User: An arginine sits in a loop beside two acidic helix residues on my target, an ArsR family transcriptional regulator from Pseudomonadota. How does my antibody Fv meet that site?

Target: MSETIRHIVRRAILELLADIGGRHNDAELKLLLQPMGHRVSGREIRADLQQLCDERLVALEAVGGYLIAEITEDGRDCAEGNLVAPGVYRHRVMR

Starting Fv: VH: EVQLEQSGAELMKPGASVKISCKATGYTYTNLYIEWIKQRPGHSLEWIGEIKVRSGTTYYNEKVKGKVTFTADASSNTAYMQLSSLTSEDSAVYYCARGPGTFNYWGQGTTLTVSS VL: DIELTQSPATLSVTPGDSVSLSCRASQSIAELLHWYQQKSHESPRLLIKYADELESGIPSRFSGSGSGTDFTLSINSVETEDFGVYFCQQSIKLPLTFGGGTKLDIK

Here is the predicted structure of the unmutated complex.
Amino acid sequence: MSETIRHIVRRAILELLADIGGRHNDAELKLLLQPMGHRVSGREIRADLQQLCDERLVALEAVGGYLIAEITEDGRDCAEGNLVAPGVYRHRVMR
Amino acid sequence: EVQLEQSGAELMKPGASVKISCKATGYTYTNLYIEWIKQRPGHSLEWIGEIKVRSGTTYYNEKVKGKVTFTADASSNTAYMQLSSLTSEDSAVYYCARGPGTFNYWGQGTTLTVSS
Amino acid sequence: DIELTQSPATLSVTPGDSVSLSCRASQSIAELLHWYQQKSHESPRLLIKYADELESGIPSRFSGSGSGTDFTLSINSVETEDFGVYFCQQSIKLPLTFGGGTKLDIK
Repeated sequence: MSETIRHIVRRAILELLADIGGRHNDAELKLLLQPMGHRVSGREIRADLQQLCDERLVALEAVGGYLIAEITEDGRDCAEGNLVAPGVYRHRVMR
Repeated sequence: EVQLEQSGAELMKPGASVKISCKATGYTYTNLYIEWIKQRPGHSLEWIGEIKVRSGTTYYNEKVKGKVTFTADASSNTAYMQLSSLTSEDSAVYYCARGPGTFNYWGQGTTLTVSS
Repeated sequence: DIELTQSPATLSVTPGDSVSLSCRASQSIAELLHWYQQKSHESPRLLIKYADELESGIPSRFSGSGSGTDFTLSINSVETEDFGVYFCQQSIKLPLTFGGGTKLDIK
């Protein structure tokens, strides 16, 4: 999967988390991304979440083999087009 | 390419304060975090904290609370670290690095020597 | 704070040998473990990010593995430019922490 496609998937993850709120694990997020048109492997979504955490866009907790994610303030800004971050596809129309 | 340029070496007396700068060039994202790392001779790397340059938001390692103050100038992508009440324990090389998370760009280091 | 314990502290090898360096975390950090190399009088250099992802420009003789609490940096056929100190670092939780380092020396 191309690097650009990975950037697009990471934007979709942030937008999803901003919309639904709260804490969600990697397996749940993988399923929720499918109807949005993004089919990702378990390894791929964990890698995407790890990079988003590294950029302070989500907070992660490792519990019993799951990654539990929650969007941060920076993550919400990025989802809304108010912040540009490495590894996340920028919104075509920037505010 | 991202480059981090640090201010020069400092020779200080105990009790003084010093301010070290780190200027980022070639960075095009608004999500610039500057990390500060201390390395004493024969010791490992110690994360001091970070500053989000755009907002001035800081995170400090609890071990340096009261010793260190971060500031930033967003217009010049420059971060500053001030060390106060210097002791010989503060003698080290101080690095800045581009964060957050992984440190893929590092400044050249600033050597601080505190001697009486 | 998450403690990272590196072993061995020093490893003496001959160029051409293959080596493995260990990093153990005091609690699970998933795959958010990164490896750096520091040569004498230089700034650290990122080698591997997220346990097993080779940074751009790093030779393929370097590789990483592990997840959770147990991580390994491997160097296949050590070259003379590989001698120096290797650090692991976690990025899941503040404060960010480094291991104590493993010094790779020429025998």

Expert: That arginine, target R56, pairs with heavy E50. Nearby, target E55 pairs with heavy R98, and target D54 takes hydrogen bonds from both chains. Numbering is sequential along each chain. All structures and binding outcomes here are computed, not measured.

User: Heavy Y33 lies against target R56 and hydrogen-bonds to D74, heavy T58 has no stable contact, and light L32 touches target Q50 and C53. Is heavy Y33R + heavy T58K + light L32F harmful or helpful?

Expert: Helpful, the prediction suggests, making this the best design so far. The pose shifts: heavy R33 forms a salt bridge with target E55, despite lying near positive R56, and light F32 reaches target L60 and L67. The larger ring plausibly suits those leucines, though no mutation is tested alone.

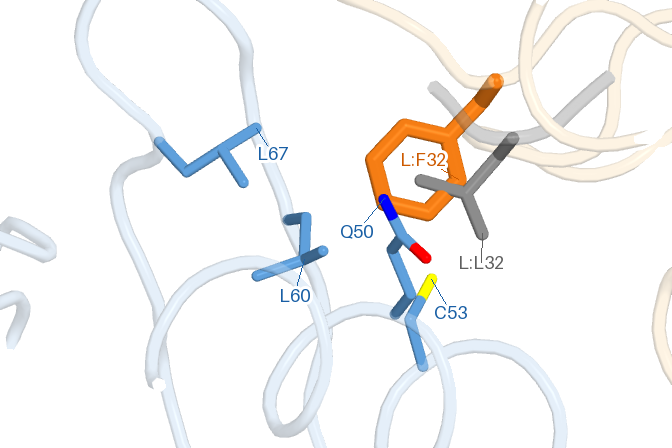
Light L32F, old side chain gray and new orange, with target Q50, C53, L60 and L67 in blue. The close-ups each come from a single predicted structure, whose polar contacts are dashed; the discussion ignores those that don't recur across predictions.

User: Is heavy R33I + light F32L, replacing that bridging arginine and that ring, likely to be harmful to binding?

Expert: Yes, it is predicted to be very harmful, and is dropped. No reliable pose emerges; losing the charge, the ring or both may be responsible.

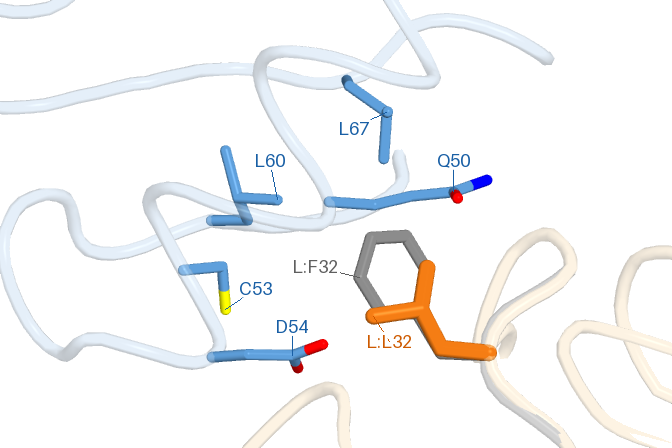
Light F32L overlaid on the earlier pose, near target Q50, L60 and L67.

User: Heavy P100 touches target D54, light E31 bonds to target R46 and Q50, and light Y50 contacts target Q50 and D54. Does heavy P100Y + light E31M + light Y50R weaken or strengthen the association?

Expert: It weakens it greatly in the model and is discarded. The pose is uncertain, but removing a salt bridge and hydrogen bonds together could be costly.

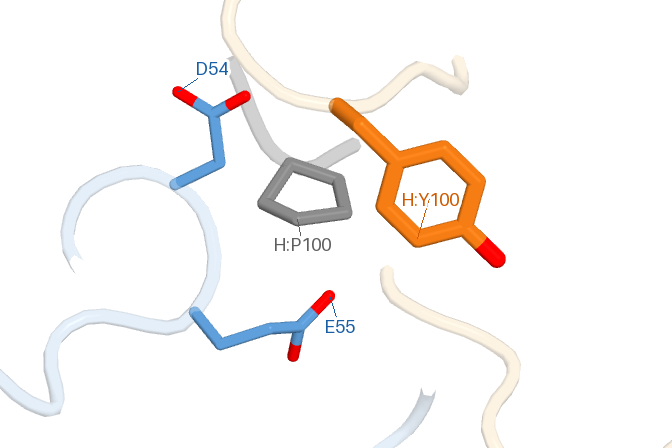
Heavy P100Y beside target D54 and E55.

User: Heavy R33 pairs with target E55, and light L94 rests on target R56. Can you tell me whether heavy R33Y + light L94M damages the interface?

Expert: Yes, predicted binding suffers badly, so neither mutation stays. With no dependable pose, contacts cannot explain why.

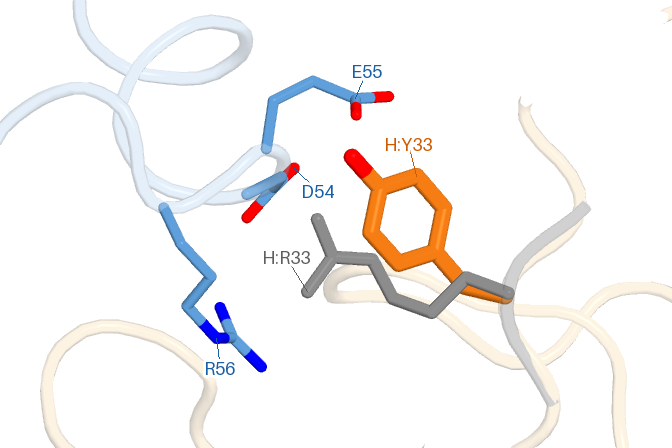
Heavy R33Y overlaid on the earlier pose, near target D54, E55 and R56.

User: Heavy N31 touches target P86, light A30 grazes target R46, A62 and L67, and light L96 has no regular partner. Would heavy N31Y + light A30G + light L96T compromise the hold?

Expert: Unlikely; the modelled hold stays about the same, and the variant is not kept. Heavy Y31 covers target V84, A85 and P86, without evident net benefit.

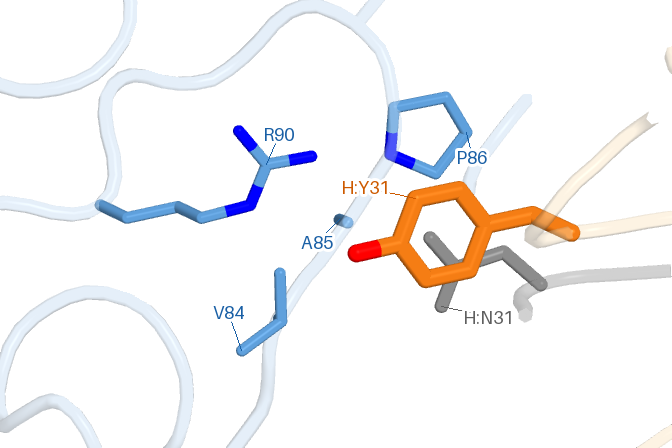
Heavy N31Y beside target V84, A85 and P86.

User: Heavy S55 makes no lasting contact, while heavy P100 meets target D54. Tell me whether heavy S55Y + heavy P100S leaves binding better or worse.

Expert: Better, as computed, and both carry forward. Heavy Y55 lies against target L83 and hydrogen-bonds to the V84 backbone, while heavy S100 only brushes target D54. Heavy R33 loses its salt bridge, but heavy E35 gains one with target R56. The tyrosine may anchor the target loop, and losing proline may let the binder settle.

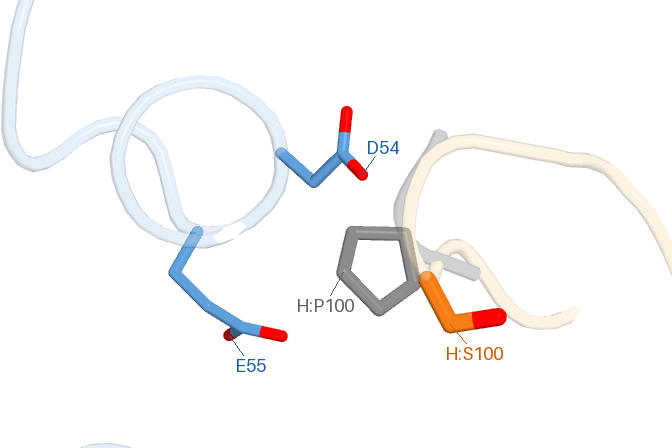
Heavy P100S beside target D54 and E55.

User: Heavy R33 now bonds to the target's D54 backbone and, like light L94, touches target R56. Is heavy R33Y + light L94M harmful or helpful here?

Expert: Very harmful, by prediction, so it is rejected. Heavy Y33 contacts target R56 and D74, and light M94 only skims R56. Heavy E35 loses its bridge, and heavy K52 its bond to the target's E55 backbone, suggesting a disturbed polar network.

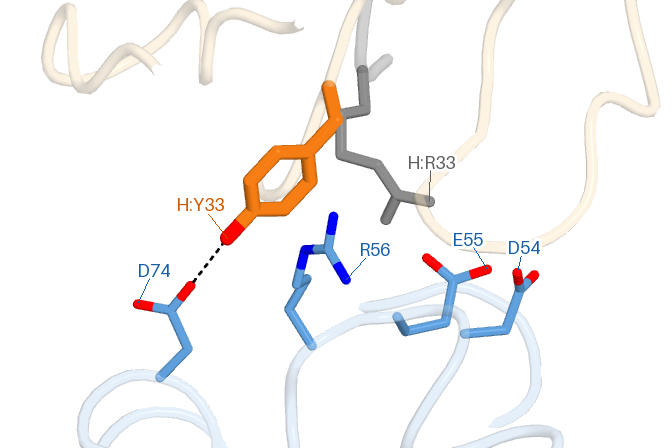
Heavy R33Y among target D54, E55, R56 and D74.

User: Light F32 nestles among target Q50, C53, L60 and L67, and light K93 grazes target L60 and E61. Is light F32Y + light K93A likely to harm binding?

Expert: Yes, severe harm is predicted, and neither is kept. There is no trustworthy pose. A hydroxyl may fit poorly in that largely nonpolar patch, though losing the lysine could also matter.

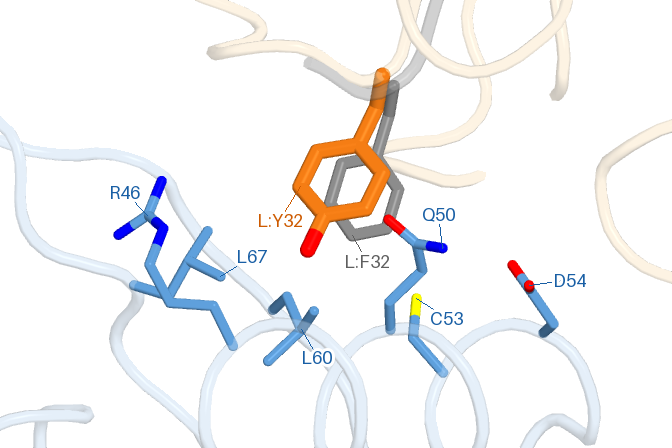
Light F32Y overlaid on the earlier pose, near target Q50, C53, L60 and L67.

User: Starting from those same contacts, does heavy R33Y + light F32V + light K93R weaken or strengthen the association?

Expert: It sharply weakens the predicted association and is set aside. No clear pose forms. Valine may be too short to reach the leucines, and heavy R33Y recurs from other poor variants.

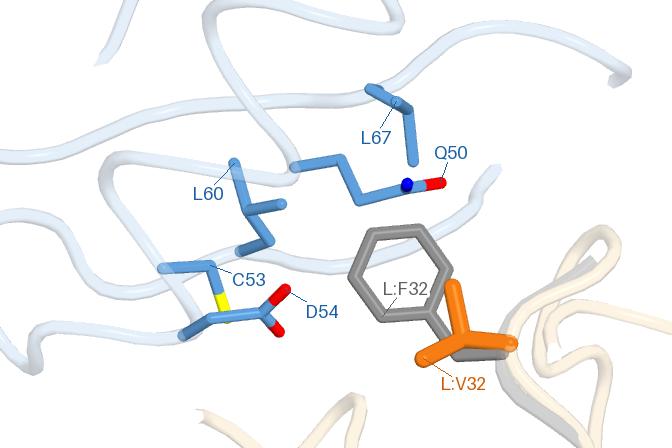
Light F32V overlaid on the earlier pose, near target C53, L60 and L67.

User: Heavy S100 brushes target D54, and light S28 brushes target A62. Can you tell me whether heavy S100N + light S28L damages the interface?

Expert: No, binding is expected to hold about level, so the best design so far stands. Light L28 settles against target A62, but heavy Y59 and light I92 lose contacts, perhaps offsetting that.

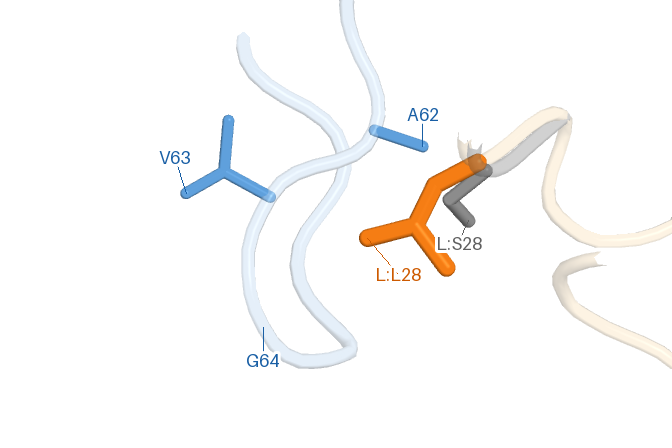
Light S28L beside target A62, V63 and G64.

User: Light I29 just reaches target A62, and light L96 just reaches target R56. Would light I29F + light L96R compromise the hold?

Expert: Yes, severely in the prediction, so both are dropped. The pose is unresolved; the new arginine might repel target R56, or phenylalanine might distort its own loop.

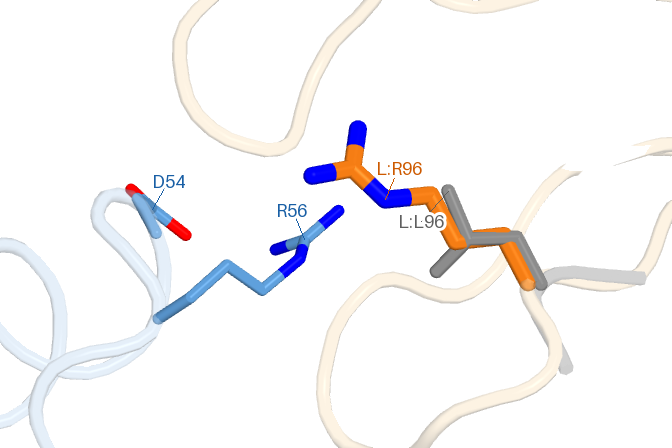
Light L96R overlaid on the earlier pose, near target D54 and R56.

User: Heavy Y59 leans on target R56, and heavy S100 skims target D54. Tell me whether heavy Y59E + heavy S100K leaves binding better or worse.

Expert: Neither; computed binding is about equal, and nothing carries forward. Heavy E59 finds no stable partner and heavy K100 only grazes target D54 and E55, so the tyrosine's contact seems dispensable.

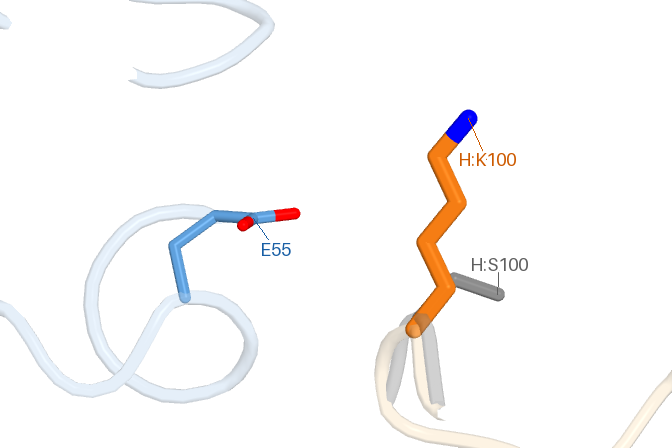
Heavy S100K beside target E55.

User: Heavy K52 pairs with target D74 and bonds to the E55 backbone, while light L94 touches target R56. Is heavy K52Y + light L94S harmful or helpful?

Expert: Decidedly harmful, as modelled, and not retained. No convincing pose appears, but tyrosine cannot replace lysine's salt bridge, which is one plausible cause.

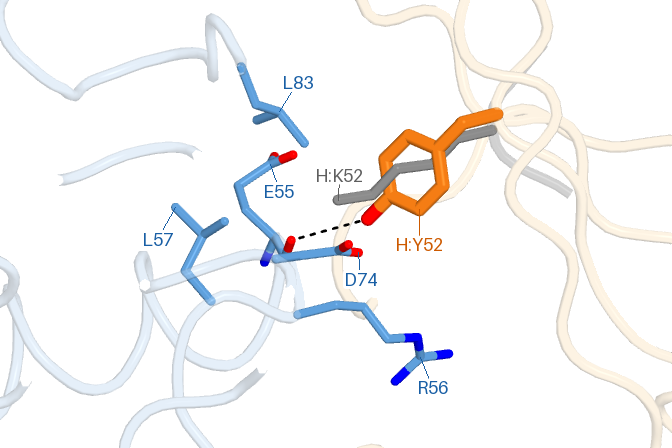
Heavy K52Y among target E55, R56 and D74.

User: Neither heavy G99 nor heavy T102 consistently touches the target. Is heavy G99L + heavy T102S likely to be harmful?

Expert: No, it is predicted to be beneficial, and becomes the best design so far. Heavy S102 hydrogen-bonds to target Q51, heavy S100 to target D54, and heavy R98 pairs with target E55. Heavy L99 has no stable contact, so the pair may work partly by reshaping CDR-H3.

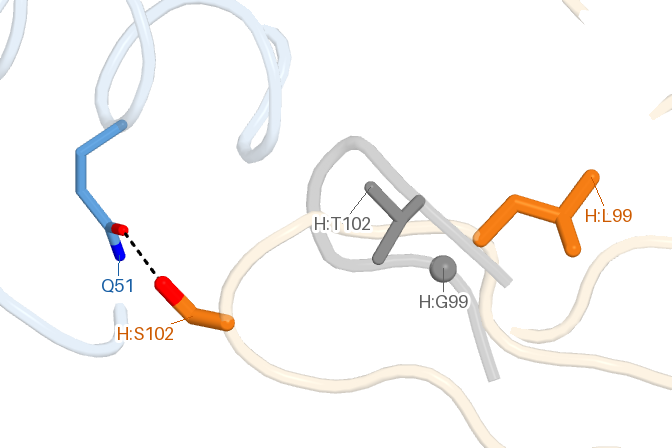
Heavy G99L + heavy T102S, with the two binders superimposed, near target Q51.

User: Light E53 grazes target Q50, and light L94 still rests on target R56. Does light E53T + light L94P weaken or strengthen the association?

Expert: It does neither in the model and is not adopted. Light T53 loses touch and light P94 only brushes target R56, suggesting neither original contact is essential.

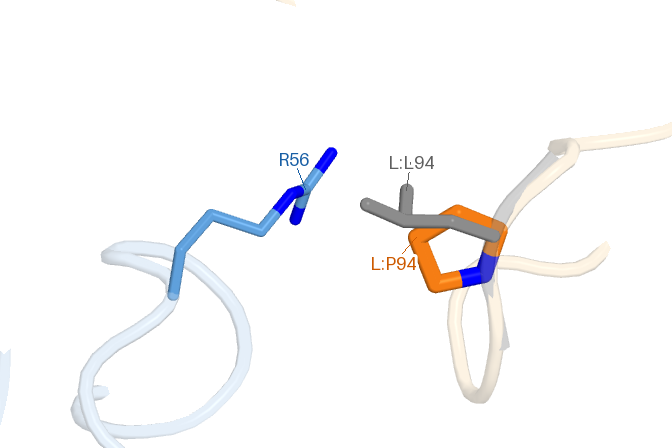
Light L94P beside target R56.

User: Heavy R33 contacts target D54 and R56, and heavy Y55 contacts target L83 and V84. Can you tell me whether heavy R33Y + heavy Y55S damages the interface?

Expert: Yes, predicted binding suffers greatly, so neither is taken up. Heavy Y33 bonds to target D74, heavy S55 lacks a partner, and heavy Y29 and T30 pick up target V84. That apparently cannot offset contacts lost with target D54, E55, L67 and L83.

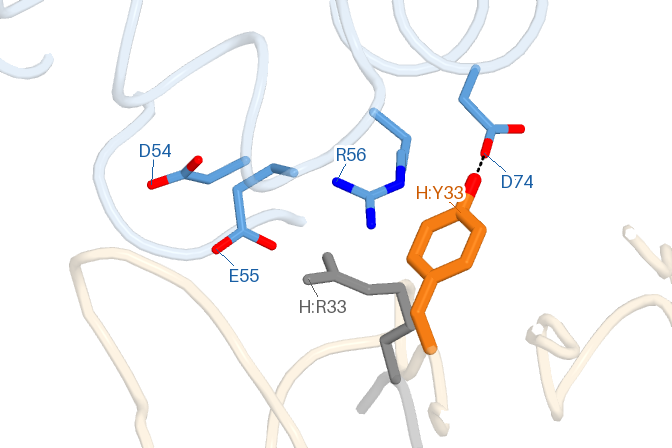
Heavy R33Y among target D54, E55, R56 and D74.

User: Heavy G56 and light P95 have no steady partners, while light L94 meets target R56. Would heavy G56L + light L94P + light P95S compromise the hold?

Expert: Unlikely; the expected hold is about the same, and the best design so far stays. Light P94 skims target R56 and the other two remain uninvolved, which may explain the tolerance.

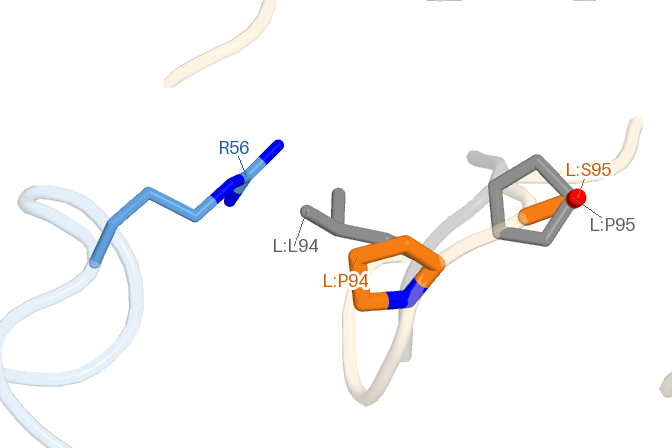
Light L94P + light P95S beside target R56.

User: Which design is best overall, and what does this target want?

Expert: The best carries heavy Y33R + S55Y + T58K + G99L + P100S + T102S with light L32F. It is predicted to bind far better than the start, with a confidently modelled interface.

Final Fv: VH: EVQLEQSGAELMKPGASVKISCKATGYTYTNLRIEWIKQRPGHSLEWIGEIKVRYGTKYYNEKVKGKVTFTADASSNTAYMQLSSLTSEDSAVYYCARLSGSFNYWGQGTTLTVSS VL: DIELTQSPATLSVTPGDSVSLSCRASQSIAEFLHWYQQKSHESPRLLIKYADELESGIPSRFSGSGSGTDFTLSINSVETEDFGVYFCQQSIKLPLTFGGGTKLDIK

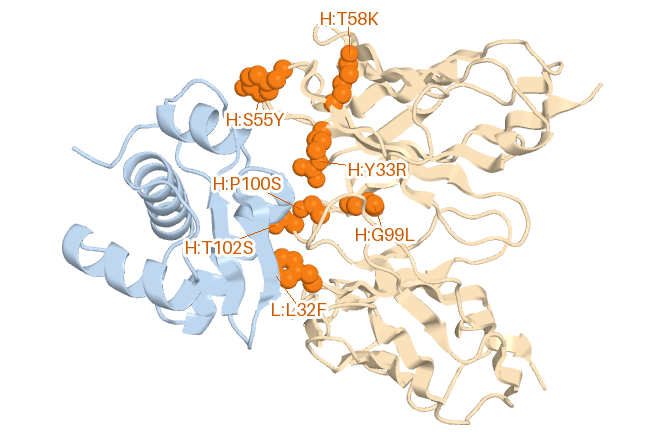
The final complex, target pale blue and binder pale orange, with side chains that differ from the start as orange spheres.

The predictions favor a charged center: acidic heavy E35 and E50 around target R56, basic heavy K52 and R98 facing target D74 and E55, and heavy R33 bonding to the target's D54 backbone. Small polar heavy S100 and S102 bond to target D54 and Q51, while light E31 and Y50 engage target R46, Q50 and D54. Aromatic rings suit the flanks, with light F32 against target L60 and L67, and heavy Y55 against target L83.

They tolerate some change at light 28 and 94 and heavy 31 and 59. They disfavor variants that replace heavy R33, heavy K52, light F32 or the light E31 and Y50 pair, as well as light I29F + L96R. Because the mutations come in groups, each residue's share remains an inference.